# Reading a Nanobody Interface, Residue by Residue

The target is a bacterial HTH arsR-type domain-containing protein.

Target sequence: MARAVKKAQADKPAKTPKPRAKAQSAQVPAAELDRLIHDRVRLGILSALAADANLSFSELKKVLKVTDGNLSVHARKLEDAGYVECRKRFEGRTPRTEYALTPKGRKALQQYVSHMEAIISHVKGG

Starting nanobody, numbered sequentially along the chain: EVQLLESGGGEVQPGGSLRLSCAASGFTVRSHRMSWYRQAPGKQREWVSTIRIAGRIEYAESVKGRFTISRDNAKNTLYLQMSSLRAEDTAVYYCARYVYSLSDEDGPDYLVWGQGTLVTVKP

Predicted complex (target, then binder):
Amino acid sequence: MARAVKKAQADKPAKTPKPRAKAQSAQVPAAELDRLIHDRVRLGILSALAADANLSFSELKKVLKVTDGNLSVHARKLEDAGYVECRKRFEGRTPRTEYALTPKGRKALQQYVSHMEAIISHVKGG
Amino acid sequence: EVQLLESGGGEVQPGGSLRLSCAASGFTVRSHRMSWYRQAPGKQREWVSTIRIAGRIEYAESVKGRFTISRDNAKNTLYLQMSSLRAEDTAVYYCARYVYSLSDEDGPDYLVWGQGTLVTVKP
């Protein structure tokens, strides 16, 4: 089910460029990256949930192409950190257990992305 | 820049078929929840169908069994195959991409829309 929000524009009048030099963000060391997010599988989980809001264990496994055990360990680490939650939903009358980002997880992912953008800008001379 | 361009609309007799296309650029269709919506004259835009990133497909009850959503990842295109069309299916059809906003100002999610393609089923 898609949700509408306050705006959806393919042609927004002002696409603000990321201010590069203003933040001096190129000086933030890579060691400051969120180590719970800076992992191939855990970043994959968070990215998939950002792309589709909520996904079951089997859907995450399919998207990420990982084993049950590998996914279970990493999903648990994110859940223990409060970045994801596991919720019961209903598909009609059928219960379905799904993972979703928490507000804490959303904010952490946002911060991780901003940090990565700063590192990339520094590498490119910005 | 993200763009969604619908095509394939037109006039059709009741019981007929049409295939709508939504060519996407600036992102990968496979990597996002994608939907079709429609808006009949004088009515609110209503949801038609969704394909999730893992491939789960959902339909509105009014179109179930008659419409088929699909995607072609090589062509980066979303499709809606419509069959057994009825007069009440007359509407502008919109392709929509789900966006999970990480900005607090924009809220947690929203939809990016295409321009729409008109489907007219003759009475």
């Amino acid at each position: 089910m898609a949700r509408a929000v306050k705006k959806a524009q393919a042609d927004k009048p002002a696409k603000t460029p990321k201010p590069r030099a203003k933040a001096q963000s190129a000086q933030v060391p890579a060691a400051e990256l969120d180590r719970l997010i800076h992992d191939r599988v855990r970043l994959g989980i968070l990215s998939a949930l950002a792309a589709d809001a909520n996904l079951s264990f089997s859907e995450l496994k399919k998207v990420l192409k990982v084993t049950d055990g590998n996914l279970s360990v990493h999903a648990r680490k994110l859940e223990d950190a409060g970045y994801v939650e596991c919720r019961k939903r209903f598909e009609g009358r059928t219960p379905r257990t799904e993972y979703a980002l928490t507000p804490k997880g959303r904010k952490a992912l946002q911060q991780y992305v901003s940090h990565m953008e700063a590192i990339i800008s520094h590498v490119k001379g910005g | 820049e993200v763009q969604l361009l619908e095509s394939g609309g037109g006039e059709v007799q009741p019981g007929g078929s049409l295939r709508l296309s939504c060519a996407a650029s600036g992102f990968t269709v496979r990597s996002h929840r994608m939907s079709w919506y429609r808006q009949a004259p004088g009515k609110q835009r209503e949801w038609v169908s969704t394909i999730r990133i893992a491939g789960r497909i959902e339909y509105a009850e009014s179109v179930k069994g008659r419409f088929t959503i699909s995607r072609d990842n090589a062509k980066n295109t979303l499709y809606l195959q419509m069959s057994s069309l009825r007069a009440e299916d007359t509407a502008v059809y919109y392709c929509a991409r789900y966006v999970y906003s990480l900005s607090d100002e924009d809220g947690p999610d929203y939809l990016v829309w295409g321009q729409g393609t008109l489907v007219t089923v003759k009475p």

Every structure and every shift in binding described here is the prediction of a computational model, and none is an experimental observation.

## CDR2 and the margins of the interface

Binder Ala54, in CDR2, rests against target Glu59, and its backbone forms a hydrogen bond with target Lys62. What happens when p.Ala54Gly takes away its methyl group?

Result: The change is predicted to weaken binding, and the starting nanobody remains the best design so far. Gly54 keeps the backbone bond but loses the contact with target Glu59, and the binder shifts. The methyl group probably provides useful packing, and glycine may also loosen the loop.

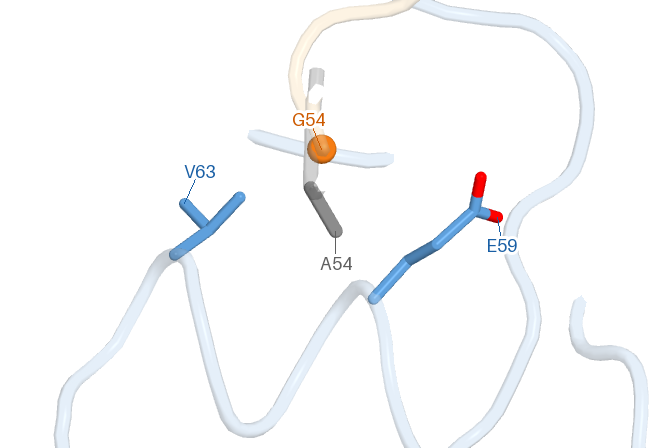
The p.Ala54Gly site, with the old side chain in gray, the new residue in orange, and target Glu59 and Val63 in blue. Here and below, any dashes link polar atoms that lie close in one sampled model; the description keeps to bonds found in a majority of the models.

Binder Ser31, in CDR1, only grazes target Ala51. What does a long, positively charged side chain do here, in p.Ser31Lys?

Result: Predicted binding is about the same, and serine stays. Lys31 makes the same faint contact, and its charge apparently finds no partner.

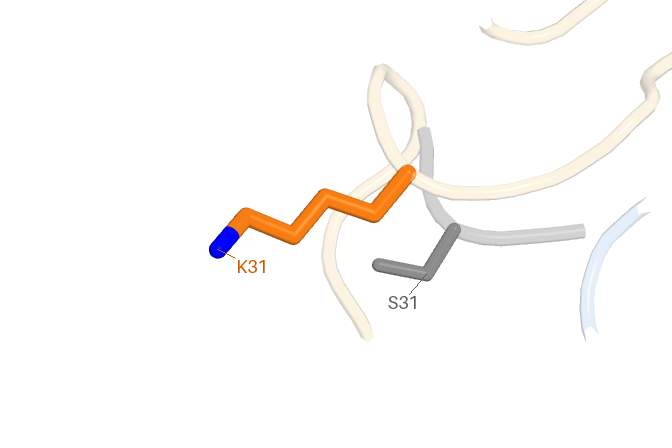
The p.Ser31Lys site, with no target residue near enough to be drawn.

Binder Pro108, in CDR3, lies just within reach of target Arg106. How does the model respond when p.Pro108Arg trades its rigid ring for a flexible, charged chain?

Result: The change is predicted to be tolerated, with no real gain, and is not kept. Arg108 has no lasting contact with the target, although the binder moves and its Arg33 gains a hydrogen bond to target Ala51, backbone to backbone. Position 108 seems to contribute little directly.

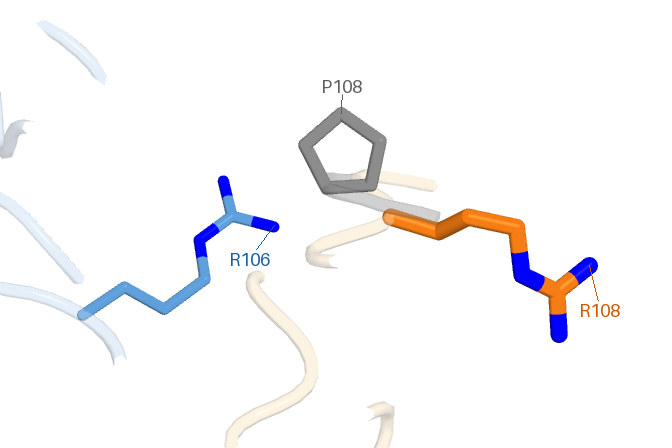
The change p.Pro108Arg beside target Arg106.

Binder Glu58, in CDR2, sits near target Glu91, another negative charge. What comes of reversing the binder's charge with p.Glu58Lys?

Result: By the model, the variant is about as likely to bind as before, so Glu58 stays. Lys58 forms a salt bridge with target Glu91 as the binder resettles. A salt bridge may bring little net benefit when water already solvates both charges well, though the contacts alone do not explain this outcome.

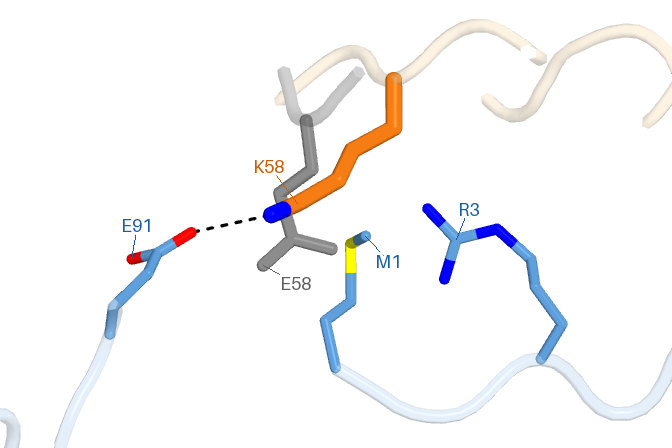
The change p.Glu58Lys with target Met1, Arg3 and Glu91.

## CDR3 and the surface around target Arg106

Binder Asp106, in CDR3, brushes target Lys6. Does it matter if p.Asp106Glu carries the same charge one carbon farther out?

Result: The model sees essentially no difference, and the change is set aside. Glu106 now brushes target Arg106 instead. Neither acid engages the target firmly, which probably makes its length unimportant.

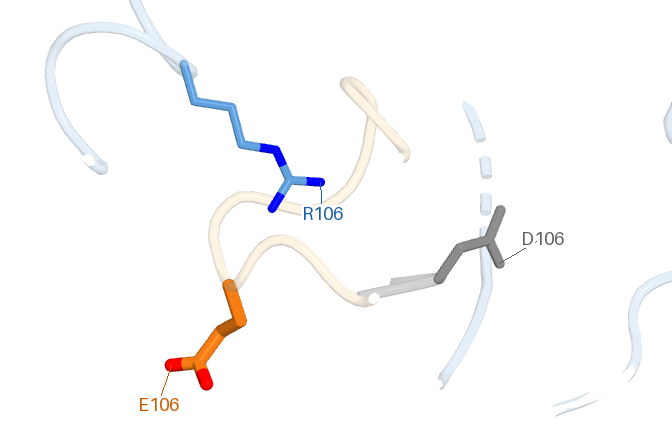
The change p.Asp106Glu near target Arg106, with the old binder laid onto the new pose.

Binder Tyr100, in CDR3, lies against target Ala50, Leu101 and Arg106. What follows when p.Tyr100Gln replaces its aromatic ring with a slimmer, polar side chain?

Result: This is a predicted gain, and the variant becomes the best design so far. Gln100 still meets target Ala50 and Arg106 but no longer reaches Leu101. In the adjusted pose, binder His32 settles against target Ala51 and binder Arg33 bonds to that residue's backbone, while binder Leu102 loses a backbone hydrogen bond to target Gln110. A flexible chain may let CDR1 seat more closely than the rigid ring allows, so the benefit could arise away from the changed residue.

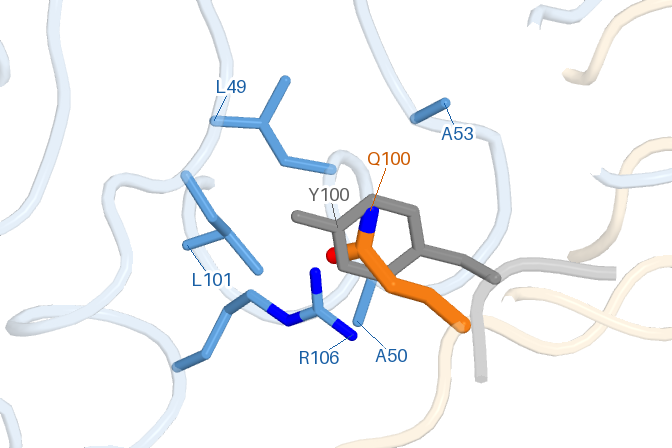
The change p.Tyr100Gln among target Leu49, Ala50, Ala53, Leu101 and Arg106.

## The contacts around target Asp52

Binder Arg52, in CDR2, presses against target Asp52, forms a salt bridge with it, and donates hydrogen bonds to the backbone of target Asp52 and Asn54. How does another positive residue compare, in p.Arg52Lys?

Result: The change is predicted to destabilize the complex severely and is dropped. Lys52 still touches target Asp52, but the salt bridge and hydrogen bonds disappear. The binder also shifts, parting its framework Trp47 from target Met1. Positive charge alone appears insufficient, and the placement of hydrogen-bonding groups probably matters more.

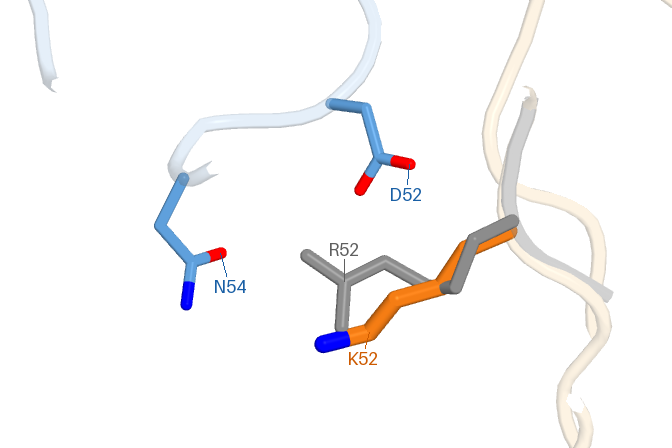
The change p.Arg52Lys with target Asp52 and Asn54.

Binder Tyr98, in CDR3, spreads across target Ala51, Asp52 and Ala53. What is the effect of a smaller hydrophobic side chain, in p.Tyr98Leu?

Result: The predicted loss is large, and tyrosine stays. Leu98 makes no stable contact with the target. Binder Arg33 and Arg52 both lose their hydrogen bonds to the backbone of target Asp52, and Arg33 also lets go of target Ala51. The tyrosine likely does double duty, covering this stretch while holding the binder where its neighbors can bond.

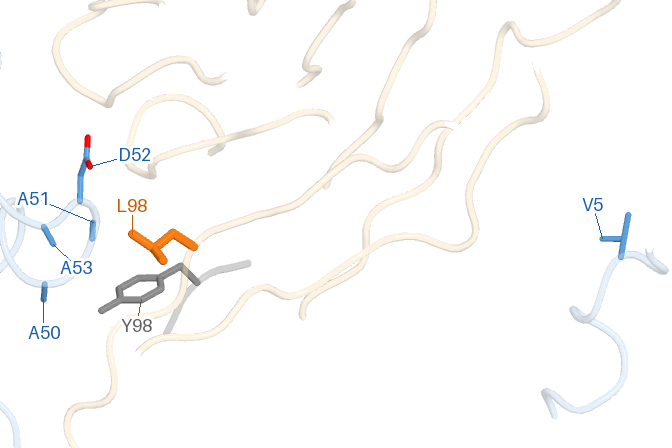
The change p.Tyr98Leu with target Val5, Ala50, Ala51, Asp52 and Ala53.

Binder Arg52 is still in place, paired with target Asp52 and bonded to the backbone there and at target Asn54. What if p.Arg52Tyr puts a large, neutral ring in this spot?

Result: The variant is far less likely to bind, by the model, and is not carried forward. The binder cannot be placed on the target with any certainty, so there are no trustworthy new contacts to read. Tyrosine may be too bulky or may point its hydroxyl poorly, but that is conjecture.

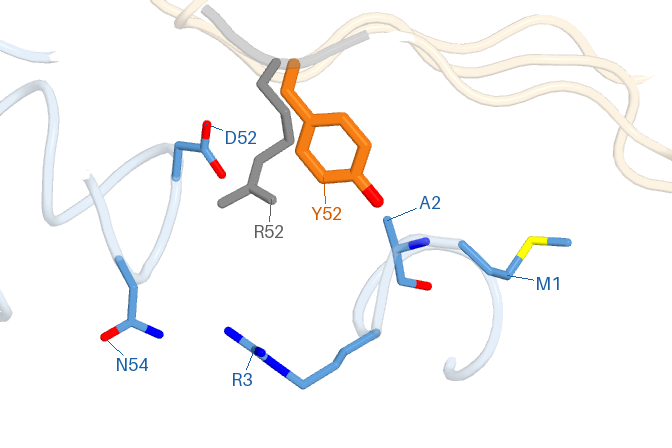
The change p.Arg52Tyr with target Met1, Ala2, Arg3, Asp52 and Asn54.

## The CDR3 and CDR1 loops

Binder Asp109, in CDR3, has only glancing contact with target Ala8 and Arg106. What does p.Asp109Pro do by removing the charge and constraining the backbone?

Result: The change is predicted to be damaging, so aspartate stays. Pro109 has no persistent contact with the target. The binder moves, bringing its Arg56 against target Arg96 and its Glu58 near target Glu91, both pairings of like charge. Proline may reshape the loop, which would explain how a lightly engaged position can matter.

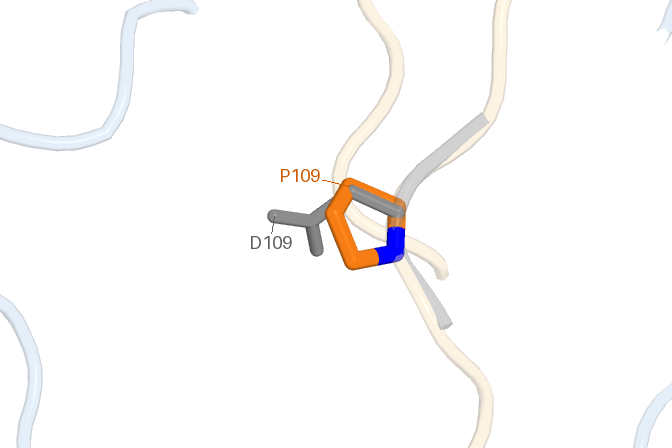
The p.Asp109Pro site, with the old binder laid onto the new pose and no target residue near enough to be drawn.

Binder Arg33, in CDR1, holds target Asp52 through packing, a salt bridge and a hydrogen bond to its backbone. Its own backbone bonds to that of target Ala51. How does the complex fare without this side chain, in p.Arg33Gly?

Result: Binding is predicted to weaken sharply, and arginine is retained. Gly33 keeps only the bond to target Ala51. Binder Arg52 loses its bond to the backbone of target Asp52, and binder Leu102 and Gly107 lose contacts with target Arg106. Such widespread effects suggest that Arg33 helps orient the whole binder, although the added flexibility of glycine could contribute.

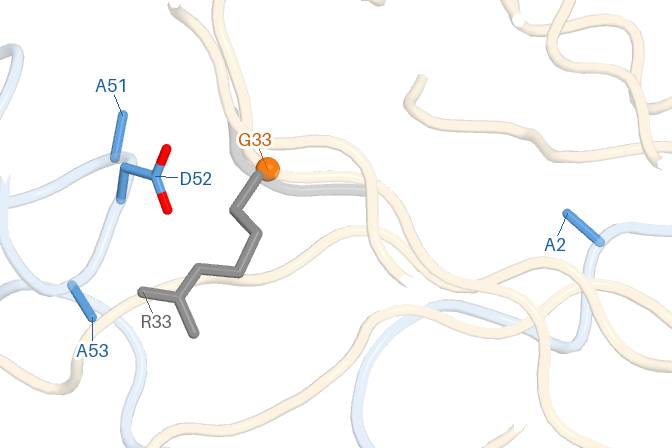
The change p.Arg33Gly with target Ala2, Ala51, Asp52 and Ala53.

Binder Leu102, in CDR3, nestles against Arg106, Leu109 and Gln110 on a target helix. With that arginine nearby, what happens when p.Leu102Asp introduces a negative charge?

Result: The change is predicted to be highly damaging and is discarded. Asp102 merely skims target Lys15, Thr16 and Gln110, and binder Ser101 and Gly107 lose their backbone hydrogen bonds to target Arg106. This patch probably prefers a nonpolar partner. Arginine and glutamine have carbon stems that leucine can lean on, whereas aspartate is costly to pull out of water.

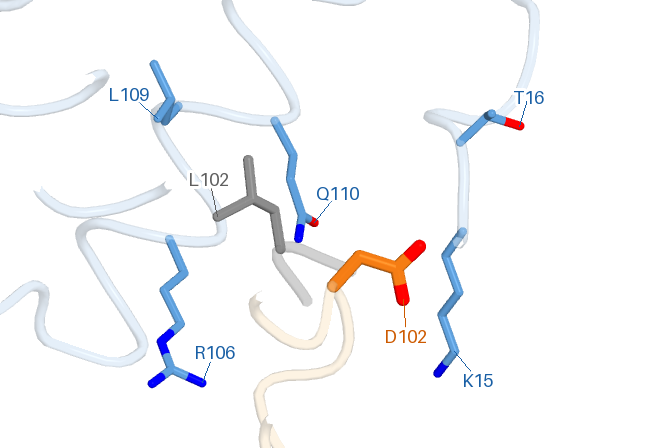
The change p.Leu102Asp with target Lys15, Thr16, Arg106, Leu109 and Gln110.

## The target stretch from Ala50 to Asn54

Binder Arg52 still has its salt bridge to target Asp52 and its hydrogen bonds to the backbone of target Asp52 and Asn54. What does the compact, mostly neutral ring of p.Arg52His do here?

Result: The change is predicted to stabilize the complex, and it joins Gln100 in the best design so far. His52 lies against target Asp52 and forms a hydrogen bond with it. As the pose adjusts, binder Arg56 meets target Arg96. Some contacts are lost, including the hydrogen bonds from binder Arg33 to the backbone of target Asp52 and from binder Ser101 to target Arg106.

Arginine and histidine both form a hydrogen bond with target Asp52, whereas lysine does not and tyrosine yields no reliable structure. A well-placed bond from a side chain that fits therefore seems to count for more than charge. The contacts do not fully explain why histidine surpasses arginine.

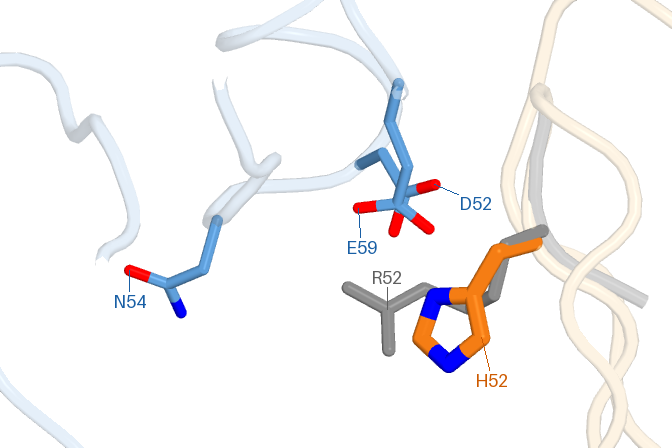
The change p.Arg52His with target Asp52, Asn54 and Glu59.

Binder Gln100 now touches target Ala50 and Arg106, and its backbone bonds to that of Ala50. What happens when p.Gln100Met supplies a similarly flexible but nonpolar chain?

Result: The change is predicted to be advantageous, and the best design so far now carries His52 and Met100. Methionine gives up the backbone bond but packs against target Ala50, Ala53, Leu101 and Arg106. Target Arg106 also gains a hydrogen bond with the backbone of binder Ser101, packing from binder Leu102 and a salt bridge with binder Asp109. Methionine plausibly combines the hydrophobic reach of tyrosine with the pliability of glutamine.

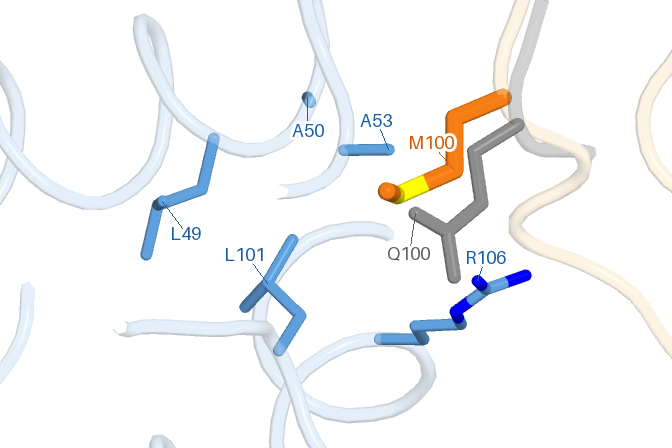
The change p.Gln100Met among target Leu49, Ala50, Ala53, Leu101 and Arg106.

## The helix faces at target Arg106 and Ala51

Binder Leu102 sits against target Arg106, Leu109 and Gln110. How does a larger, aromatic side chain compare, in p.Leu102Phe?

Result: The change is predicted to be tolerated without advantage, and leucine stays. Phe102 meets the same target residues in a shifted pose. Set beside the aspartate variant, this suggests that nonpolar character matters more here than exact shape.

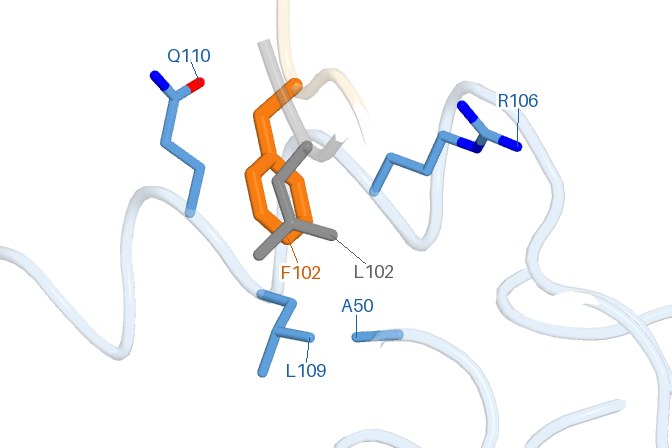
The change p.Leu102Phe with target Ala50, Arg106, Leu109 and Gln110.

Binder His32, in CDR1, now makes only light contact with target Ala51. What does a branched hydrophobic residue bring, in p.His32Ile?

Result: There is neither a predicted gain nor a loss, and the change is not adopted. Ile32 packs against target Ala51, as does binder Ile53 after the pose moves. Alanine offers little surface, so covering it more closely may be worth little.

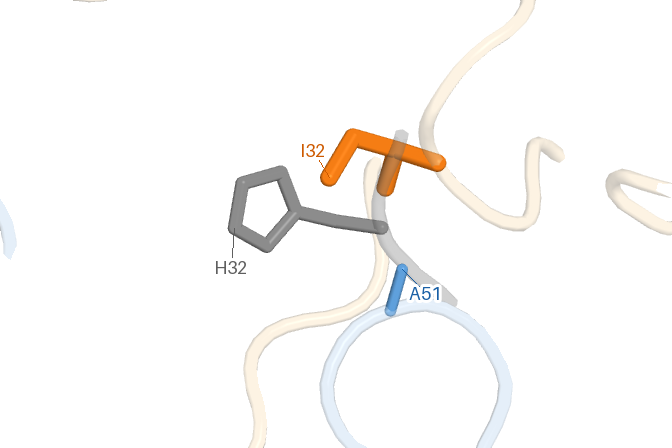
The change p.His32Ile beside target Ala51.

Binder Asp109 now forms a salt bridge with target Arg106. What does p.Asp109Pro do in a binder that carries His52 and Met100?

Result: The variant is less likely to bind, by the model, and Asp109 is kept. Pro109 only grazes target Gln9, and the salt bridge is gone. Binder Ser101 moves its backbone bond from target Arg106 to Gln110, and binder Leu102 leaves Arg106, although binder Gly107 gains a bond to it. Proline is a predicted loss whether or not there is a salt bridge to break, which points to backbone constraint as a shared cause.

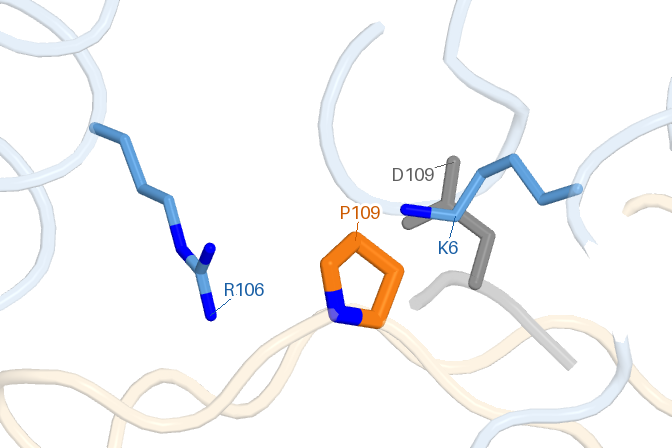
The change p.Asp109Pro with target Lys6 and Arg106.

Binder His32 remains at the edge of contact with target Ala51. What comes of giving it a larger ring with p.His32Tyr?

Result: The change is predicted to be neutral, and histidine stays. The binder shifts and Tyr32 rests against target Ala51. As with isoleucine, closer contact at this spot seems to add little.

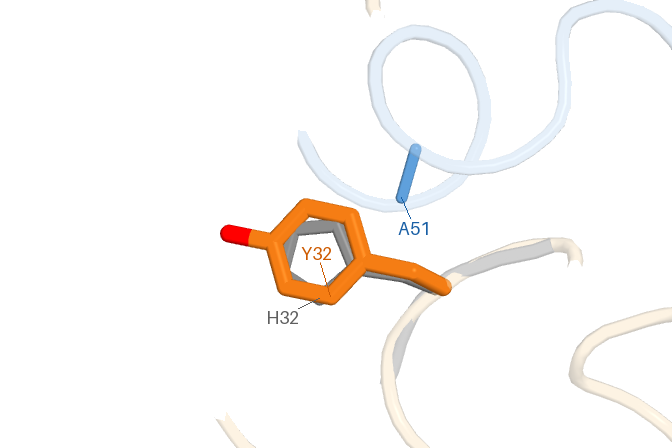
The change p.His32Tyr beside target Ala51.

## The whole interface

The best design overall carries p.Arg52His and p.Tyr100Met, the latter reached by way of glutamine. By the model, it is far more likely to bind than the starting nanobody, and its interface is predicted with confidence.

Final sequence: EVQLLESGGGEVQPGGSLRLSCAASGFTVRSHRMSWYRQAPGKQREWVSTIHIAGRIEYAESVKGRFTISRDNAKNTLYLQMSSLRAEDTAVYYCARYVMSLSDEDGPDYLVWGQGTLVTVKP

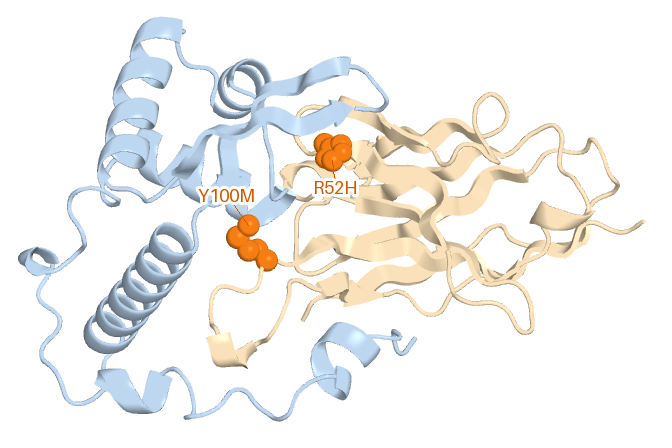
The whole final complex, with the target in pale blue, the binder in pale orange, and the side chains that differ from the start as orange spheres.

The predictions favor a binder that closely surrounds target Ala50 to Ala53. Binder position 52 does best with histidine, which forms a hydrogen bond to target Asp52, supported by the long chain of binder Arg33 and the ring of binder Tyr98. Alongside them, binder Ala54 supplies a small packing group against target Glu59. Binder Ile53 covers target Ala48, Leu55 and Val63, and binder Arg56 pairs with target Glu59, Glu91 and Glu98, though no variant tests either position.

Toward the target helix bearing Arg106, the predictions favor a flexible, nonpolar methionine at binder position 100, a hydrophobic leucine or phenylalanine at 102, and aspartate over proline at 109. The changes tried at binder positions 31, 32, 58, 106 and 108 make little predicted difference, even when they add packing or a salt bridge. What the predictions argue against in the binder is glycine at 33 or 54, lysine or tyrosine at 52, leucine in place of the ring at 98, a negative charge at 102, and proline at 109.